# Side-chain edits at the interface of a nanobody and a sulfur transferase

A loop cysteine, flanked by a proline and a glutamate, marked the site studied on the target, a TIGR01244 family sulfur transferase from an unclassified Alteromonas.

Target sequence: MTIKQLSENFSVSGELSEQDFSTLKELGVNLVINVRPDNESSEQVSNEDYQEISRAHSIEYAFMPVKPCEYTDADIKKMQALIQSTDGRVHSFCRTGARAAHLWALTNKQKLSYANLQEILAQHAYDLSPIALRFK

Starting nanobody: QVQLQESGGGLVQAGGSLRLSCAASGSIDDFDFLGWYRQAPGKEREQVAGILSSGSTEYADSVKGRFTISRDNDTVYLQMNSLKPEDTAVYYCAAFEYSVNDGDGDKMYWGQGTQVTVSS

Predicted starting complex, target first:
Amino acid sequence: MTIKQLSENFSVSGELSEQDFSTLKELGVNLVINVRPDNESSEQVSNEDYQEISRAHSIEYAFMPVKPCEYTDADIKKMQALIQSTDGRVHSFCRTGARAAHLWALTNKQKLSYANLQEILAQHAYDLSPIALRFK
Amino acid sequence: QVQLQESGGGLVQAGGSLRLSCAASGSIDDFDFLGWYRQAPGKEREQVAGILSSGSTEYADSVKGRFTISRDNDTVYLQMNSLKPEDTAVYYCAAFEYSVNDGDGDKMYWGQGTQVTVSS
């Protein structure tokens, strides 16, 4: 997995292996947010398995599944609350990290301009264009 | 690699209607998002409308009630009614696919654009 740092305290990636949790712990991550719905692919690690893996590594875990580009105001509020629930680093993942990056951008729309957020995402080959209307 | 081609642009009087079409070189069912964007001379490209694989739609405030995005299996449409001179722009079709190979990032595909000119 490649860790993509979006801010000092927030990173994203694609799907995590069990071994990746050890790496995240060493980097100071104390909350992992899984935004990938179960059963998107046949060999996908389940939310239930991630709960067990995260507990074994003493990393807090949250499950907040979203479909691509389908982010409700409730989803954004949940992401904000989760990020604010800890003083440590937060890591979020889905299949590629794109959904996690989009949600992070939406939680920051009051602090950073659309142009700044798009620039940050583009450094990691993510594209904010599909949800541009959310940033008026 | 997917290619998108817009058609249906042209010159129209204010108050008139146009229907834009966007044909894909493959099925559009694989895309998570399909949208229309426009760029007027000297302005940045802006999103006009979007449609998700779920069927949910969104519109820019400037076009709500006048424009309708729709799709079938291989074509995305933008119905434009009650056109105004400020709708004059190049209109681009776009498609987004989150399902990419490792290391490729997001895939956003853009058409070449079609000119819409609304005369007063």
């Amino acid at each position: 997995m490649t860790i993509k740092q979006l801010s000092e305290n927030f990173s994203v990636s694609g799907e995590l292996s069990e071994q990746d949790f050890s790496t995240l712990k060493e980097l100071g991550v104390n909350l992992v947010i899984n935004v990938r719905p179960d059963n998107e692919s046949s060999e996908q690690v389940s939310n239930e398995d991630y709960q067990e893996i995260s507990r074994a590594h003493s990393i807090e875990y949250a499950f907040m599944p979203v479909k691509p580009c389908e982010y409700t105001d409730a989803d954004i509020k949940k992401m904000q609350a989760l990020i604010q629930s800890t003083d440590g680093r937060v890591h979020s993942f889905c299949r590629t990290g794109a959904r996690a990056a989009h949600l992070w951008a939406l939680t920051n729309k009051q602090k950073l301009s659309y142009a700044n957020l798009q620039e940050i995402l583009a450094q990691h080959a993510y594209d904010l264009s599909p949800i541009a209307l959310r940033f008026k | 690699q997917v290619q998108l081609q817009e058609s249906g642009g042209g010159l129209v009087q204010a108050g008139g209607s146009l229907r834009l079409s966007c044909a894909a070189s493959g099925s559009i069912d694989d895309f998570d998002f399909l949208g229309w964007y426009r760029q007027a001379p000297g302005k940045e490209r802006e999103q006009v409308a979007g449609i998700l694989s779920s069927g949910s739609t969104e519109y820019a405030d400037s076009v709500k009630g006048r424009f309708t995005i729709s799709r079938d299996n291989d074509t995305v449409y933008l119905q434009m009614n009650s056109l105004k001179p400020e709708d004059t722009a190049v209109y681009y079709c776009a498609a987004f696919e989150y399902s990419v190979n490792d290391g490729d990032g997001d895939k956003m595909y853009w058409g070449q654009g079609t000119q819409v000119t609304v005369s007063s």

All structures and changes in binding were computed, and none was measured. Residues were numbered sequentially along each chain, without an antibody scheme. Each mutant was made from, and compared with, the best binder so far, termed the working design.

1. The mutant containing p.Asp32Met and p.Phe33Ile was predicted to bind far more loosely. In CDR1, Met32 gave up the aspartate's contact with target Pro68, while Ile33 met target Cys69 instead of Pro130. Aromatic rings pack well against proline, so losing the phenylalanine may have contributed.

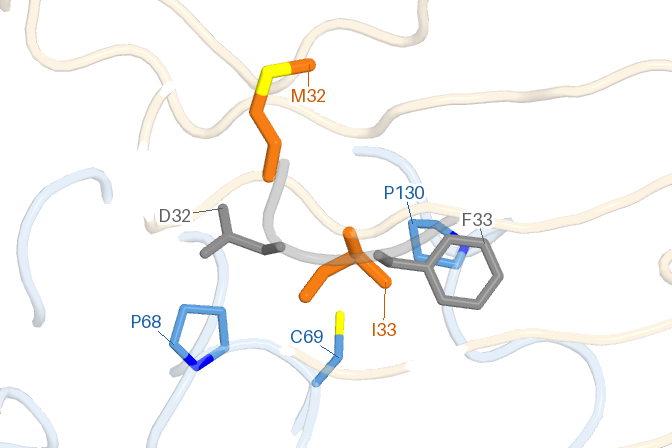
Edits p.Asp32Met and p.Phe33Ile near target Pro68, Cys69 and Pro130, with old side chains gray, new ones orange and target residues blue. Dashes in these pictures mark polar contacts in a single prediction; the discussion ignores those that don't recur across predictions.

2. Next to the working design, the variant with p.Asp32Asn and p.Phe33Tyr was expected to bind worse. Asn32 still lay against target Pro68 and Tyr33 against target Pro130, so the contacts did not explain the decline.

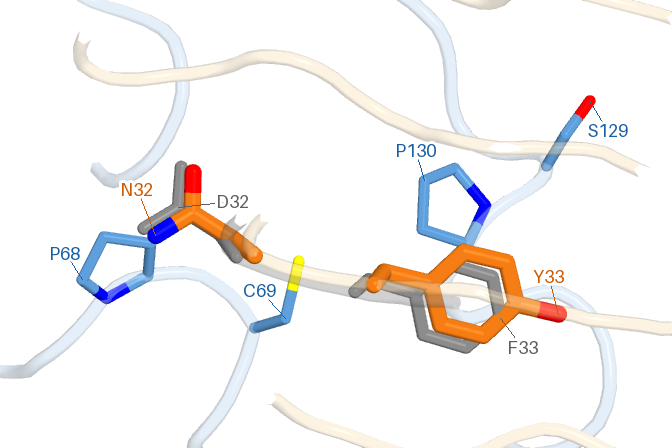
Edits p.Asp32Asn and p.Phe33Tyr beside target Pro68 and Pro130.

3. The computed effect of p.Tyr98Phe and p.Asp106Trp on binding was negative. In CDR3, Phe98 retained target Pro68 and Arg99 but lost Arg95. Trp106 rested on target Ala98, without the former backbone hydrogen bond to Ala125. Either the missing hydroxyl or the bulky indole could have been responsible.

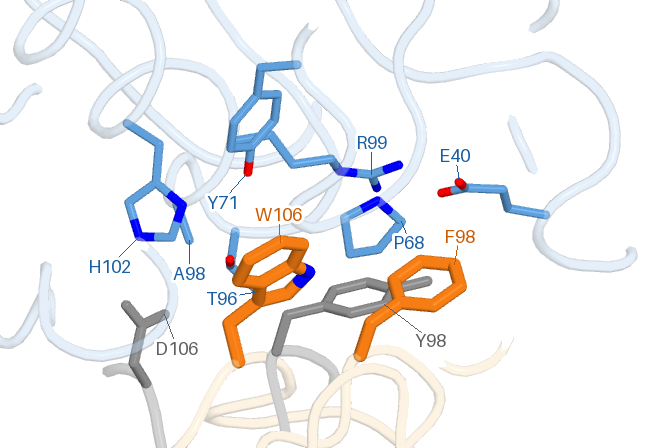
Edits p.Tyr98Phe and p.Asp106Trp with target Pro68, Ala98 and Arg99.

4. The sequence containing p.Leu52Arg and p.Ser54Tyr was modelled as binding more loosely. In CDR2, Arg52 stayed against target Cys69 and Glu70 and added a hydrogen bond to the Cys69 backbone. Tyr54 replaced the serine's hydrogen bond to target Glu70 with packing against Lys67 and Glu70, perhaps a poor exchange beside a carboxylate.

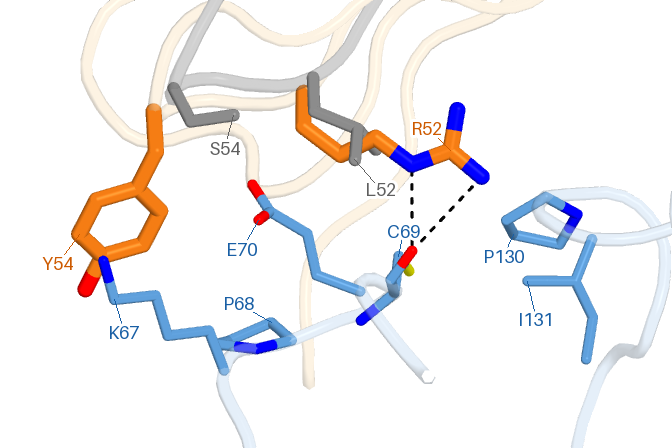
Edits p.Leu52Arg and p.Ser54Tyr near target Lys67, Cys69 and Glu70.

5. The variant with p.Asp30Gly and p.Asp106Pro was predicted to bind about as well as the working design. CDR1 position 30 had no lasting contact in either form. Pro106, lacking an amide hydrogen, lost the backbone bond to target Ala125, but its packing against Thr96, Ala98 and Tyr126 may have compensated.

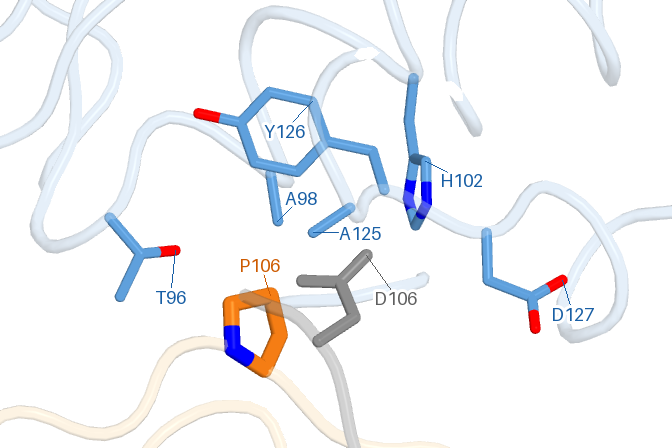
Edit p.Asp106Pro among target Thr96, Ala98, Ala125 and Tyr126.

6. Together, p.Phe33Tyr and p.Tyr59Trp had a negative effect on predicted binding. Position 33 remained on target Pro130, and CDR2 position 59 still only grazed Leu133, while binder Gln47 gained contacts with target Pro130 and Ala132. Tyr33 had now appeared in two poorer mutants, suggesting an unwelcome hydroxyl, although it was never tested alone.

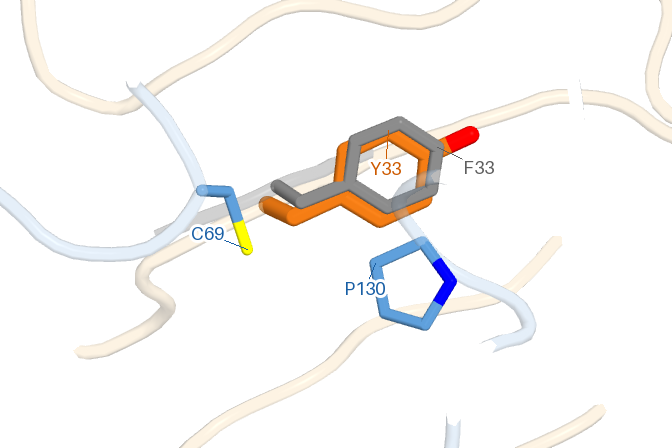
Edit p.Phe33Tyr beside target Cys69 and Pro130.

7. The mutant containing p.Phe96Tyr and p.Ser99Gly was predicted to bind more tightly, and it replaced the starting sequence as the working design. In CDR3, Tyr96 preserved the packing against target Cys69 and Pro130 and also reached His102. Gly99 formed a backbone hydrogen bond to target Arg95, which the serine had only brushed, and binder Tyr98 gained contacts with target Thr96. Longer reach and a more flexible loop may both have helped.

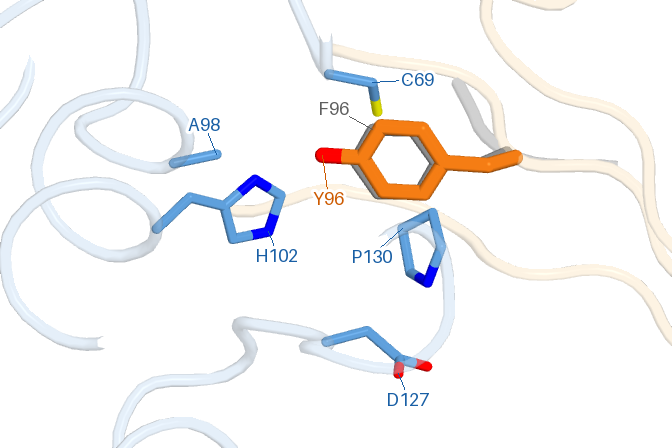
Edit p.Phe96Tyr with target Cys69, His102 and Pro130.

8. Against this working design, the variant with p.Tyr96Glu and p.Asp104Asn was expected to bind far worse. Glu96 kept target Pro130 but lost Cys69 and His102, and binder Tyr98 lost its hydrogen bonds to the target backbone. CDR3 position 104 remained peripheral. A carboxylate was probably ill suited to the space the ring had filled.

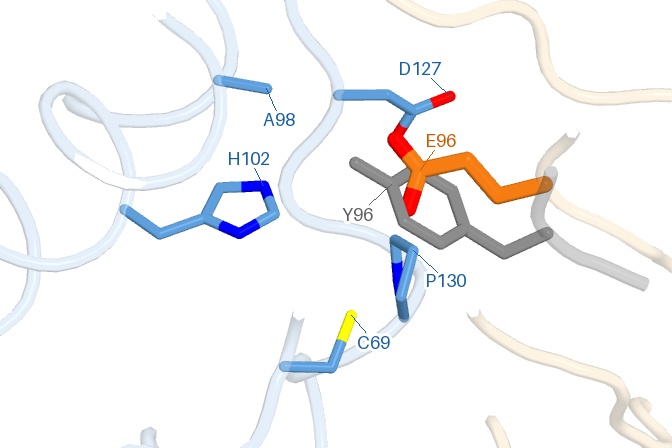
Edit p.Tyr96Glu near target Cys69, His102 and Pro130.

9. The modelled effect of p.Tyr59His and p.Tyr96Lys on binding was strongly negative. His59 stayed marginal to target Leu133. Lys96 lost target Cys69 and His102, and binder Tyr98 again lost its bonds to the target backbone. Similar results with opposite charges pointed to the missing ring.

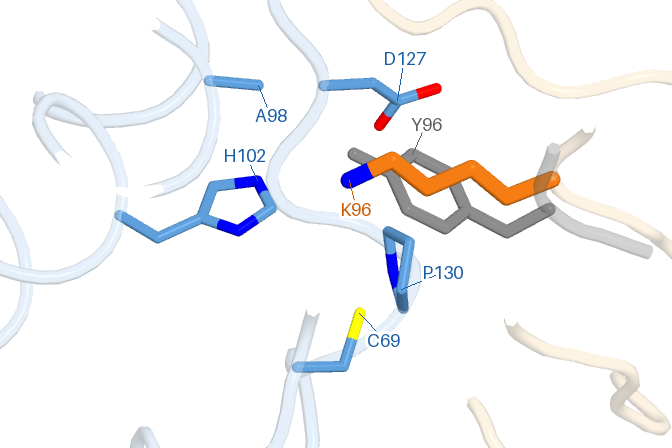
Edit p.Tyr96Lys near target Cys69, His102 and Pro130.

10. The sequence containing p.Tyr59Phe and p.Gly105Tyr was computed to bind with essentially unchanged tightness and was not retained. Like their predecessors, Phe59 only skimmed target Leu133, and Tyr105 in CDR3 only skimmed target Thr96 and Ala125. The added ring apparently found little to engage.

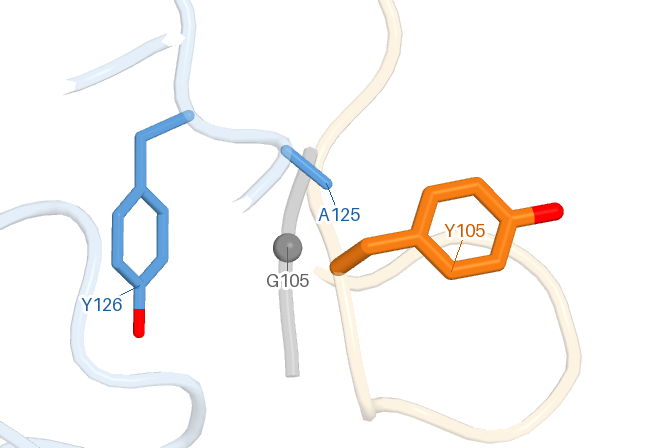
Edit p.Gly105Tyr beside target Ala125 and Tyr126.

11. Next to the working design, the variant with p.Asp32Asn and p.Tyr98Glu was predicted to bind better, and both edits were carried forward. Asn32 maintained the contact with target Pro68. Glu98 gave up the tyrosine's hydrogen bonds to the target backbone and some packing, but formed salt bridges with target Arg95 and Arg99. Binder Asp102 also paired with target Lys4. Charge complementarity offered the likeliest explanation, though neither edit was isolated.

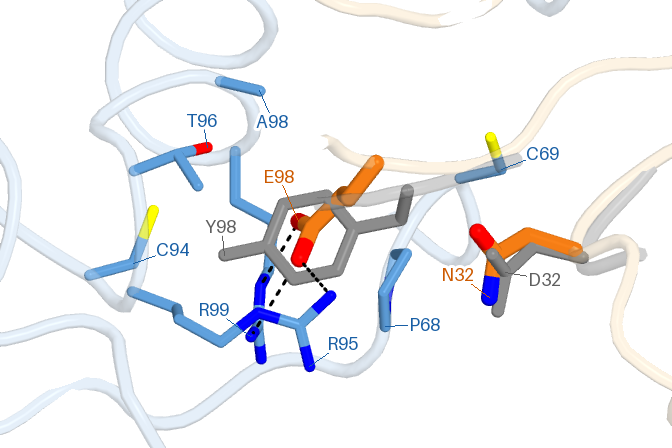
Edits p.Asp32Asn and p.Tyr98Glu with target Pro68, Arg95 and Arg99.

12. The computed effect of p.Glu58Ile and p.Asn101Gly on binding was positive, and both entered the working design. In CDR2, Ile58 lay against target Leu133 as the glutamate had, plausibly giving the leucine a more suitable nonpolar partner. In CDR3, Gly101 lost a faint contact with target Thr96. Binder Gln47 and Ser54 gained hydrogen bonds while Gly99 and Asp102 lost theirs, leaving the source of the gain uncertain.

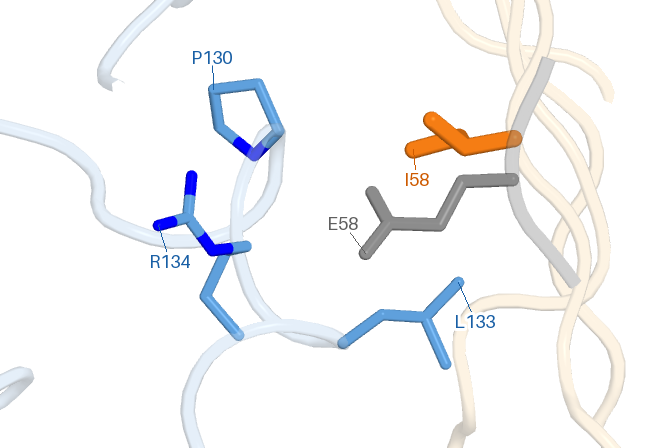
Edit p.Glu58Ile beside target Pro130, Leu133 and Arg134.

13. The mutant containing p.Leu52Ile and p.Ser54Gly was expected to bind about as tightly and was not adopted. Ile52 kept target Glu70 but lost Cys69, and Gly54 gave up the hydrogen bonds to Glu70. Those bonds thus seemed dispensable, making bulk or charge a likelier cause of the decline in mutant 4.

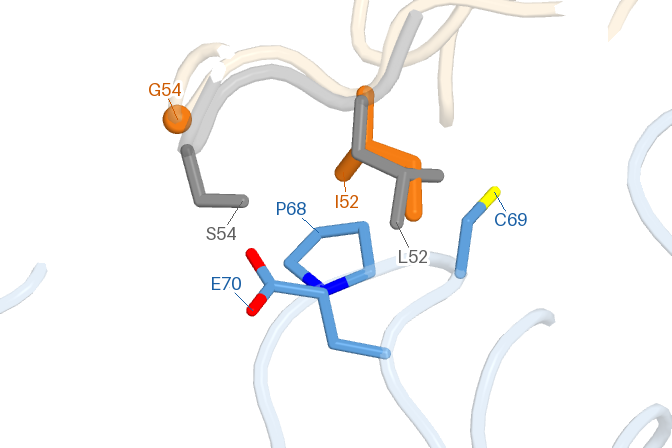
Edits p.Leu52Ile and p.Ser54Gly near target Cys69 and Glu70.

14. Relative to the working design, the variant with p.Ser53Tyr and p.Tyr96Leu was modelled as binding worse. CDR2 position 53 stayed at the fringe of target Glu70. Leu96 held target Pro130 but lost Cys69 and His102, and binder Glu98 lost packing against target Pro68 and Arg99. Hydrophobicity alone appeared insufficient to replace the tyrosine.

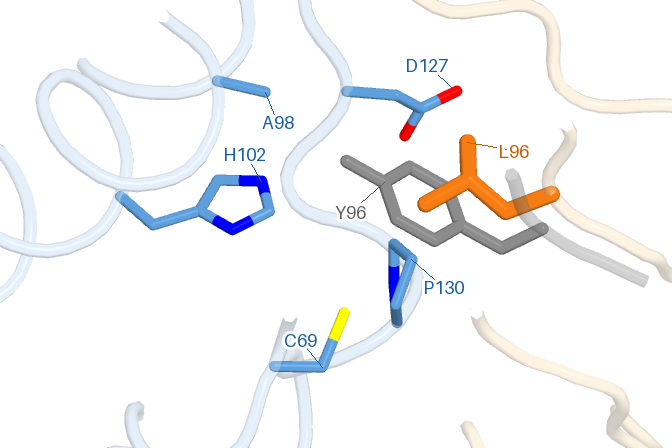
Edit p.Tyr96Leu with target Cys69, His102 and Pro130.

15. The predicted effect of p.Tyr96His and p.Glu98Arg on binding was strongly negative. The smaller ring of His96 retained only target Pro130. Arg98 lost the salt bridges and placed a positive charge near target Arg95, so repulsion probably compounded the lost packing.

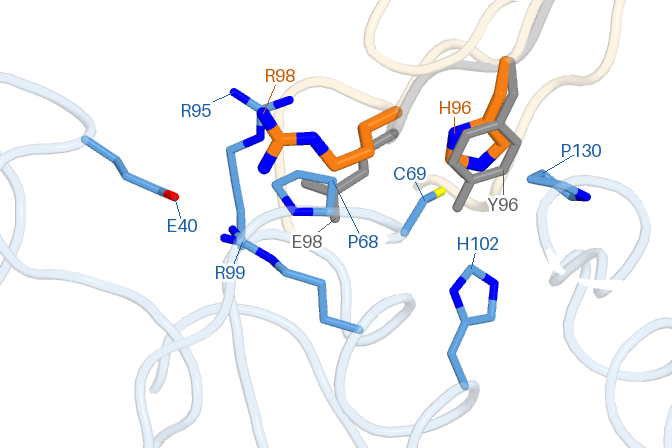
Edits p.Tyr96His and p.Glu98Arg among target Arg95, Arg99, His102 and Pro130.

16. The sequence containing p.Asp104Leu and p.Asp106Pro was computed to bind with much the same tightness and was set aside. Leu104 lost a hydrogen bond to the backbone of target Gly14. Pro106 lost those to target Ala125 and Asp127, but added Thr96 to its packing against Ala98 and Tyr126. Binder Glu98 also lost its bridge to target Arg95. The contacts did not fully explain this tolerance.

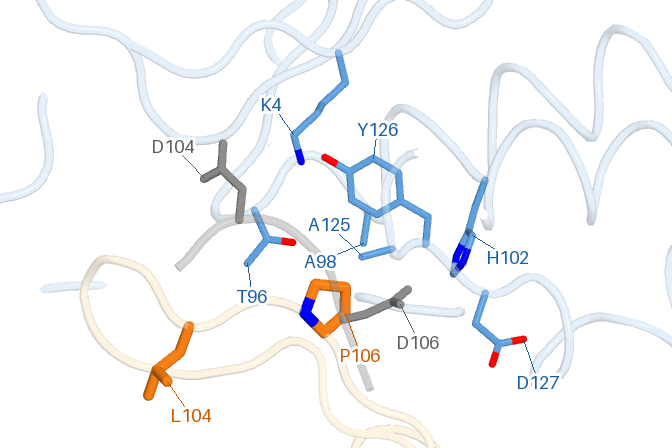
Edits p.Asp104Leu and p.Asp106Pro near target Thr96, Ala98 and Tyr126.

17. The variant with p.Glu98Asp and p.Asp106Pro was predicted to bind about as well as the working design, which was kept. The shorter Asp98 retained target Pro68 and the salt bridge to Arg99, but not that to Arg95. Pro106 again lost hydrogen bonds while packing against target Thr96, Ala98 and Tyr126. An acid paired with Arg99 seemed sufficient in this setting.

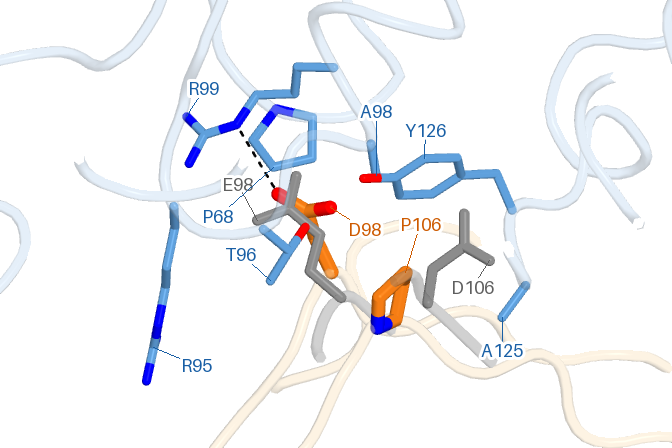
Edits p.Glu98Asp and p.Asp106Pro with target Arg95, Arg99 and Tyr126.

The best design overall was mutant 12, predicted to bind far better than the starting nanobody, with a confidently modelled interface. It carried p.Asp32Asn, p.Glu58Ile, p.Phe96Tyr, p.Tyr98Glu, p.Ser99Gly and p.Asn101Gly.

Final sequence: QVQLQESGGGLVQAGGSLRLSCAASGSIDDFNFLGWYRQAPGKEREQVAGILSSGSTIYADSVKGRFTISRDNDTVYLQMNSLKPEDTAVYYCAAYEEGVGDGDGDKMYWGQGTQVTVSS

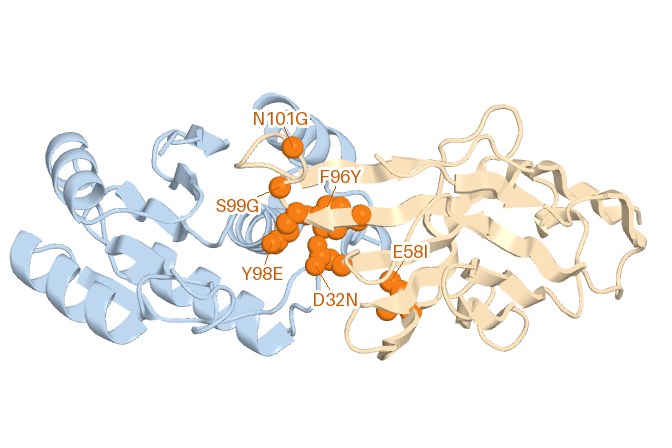
The final complex, with the target pale blue, the binder pale orange and side chains that differ from the start as orange spheres.

Although paired edits made each attribution an inference, the predictions favored an interface carried by CDR3: tyrosine at binder position 96, spanning target Cys69, His102 and Pro130, and an acid at 98, facing target Arg95 and Arg99. They also favored binder Phe33 against target Pro130, a nonpolar side chain at 58 against target Leu133, and glycines at 99 and 101. Binder positions 104 and 105 tolerated change, and 106 accepted proline. The predictions disfavored designs with charged or smaller residues at 96, a positive charge at 98, a replacement for Phe33, or bulky residues at both 52 and 54.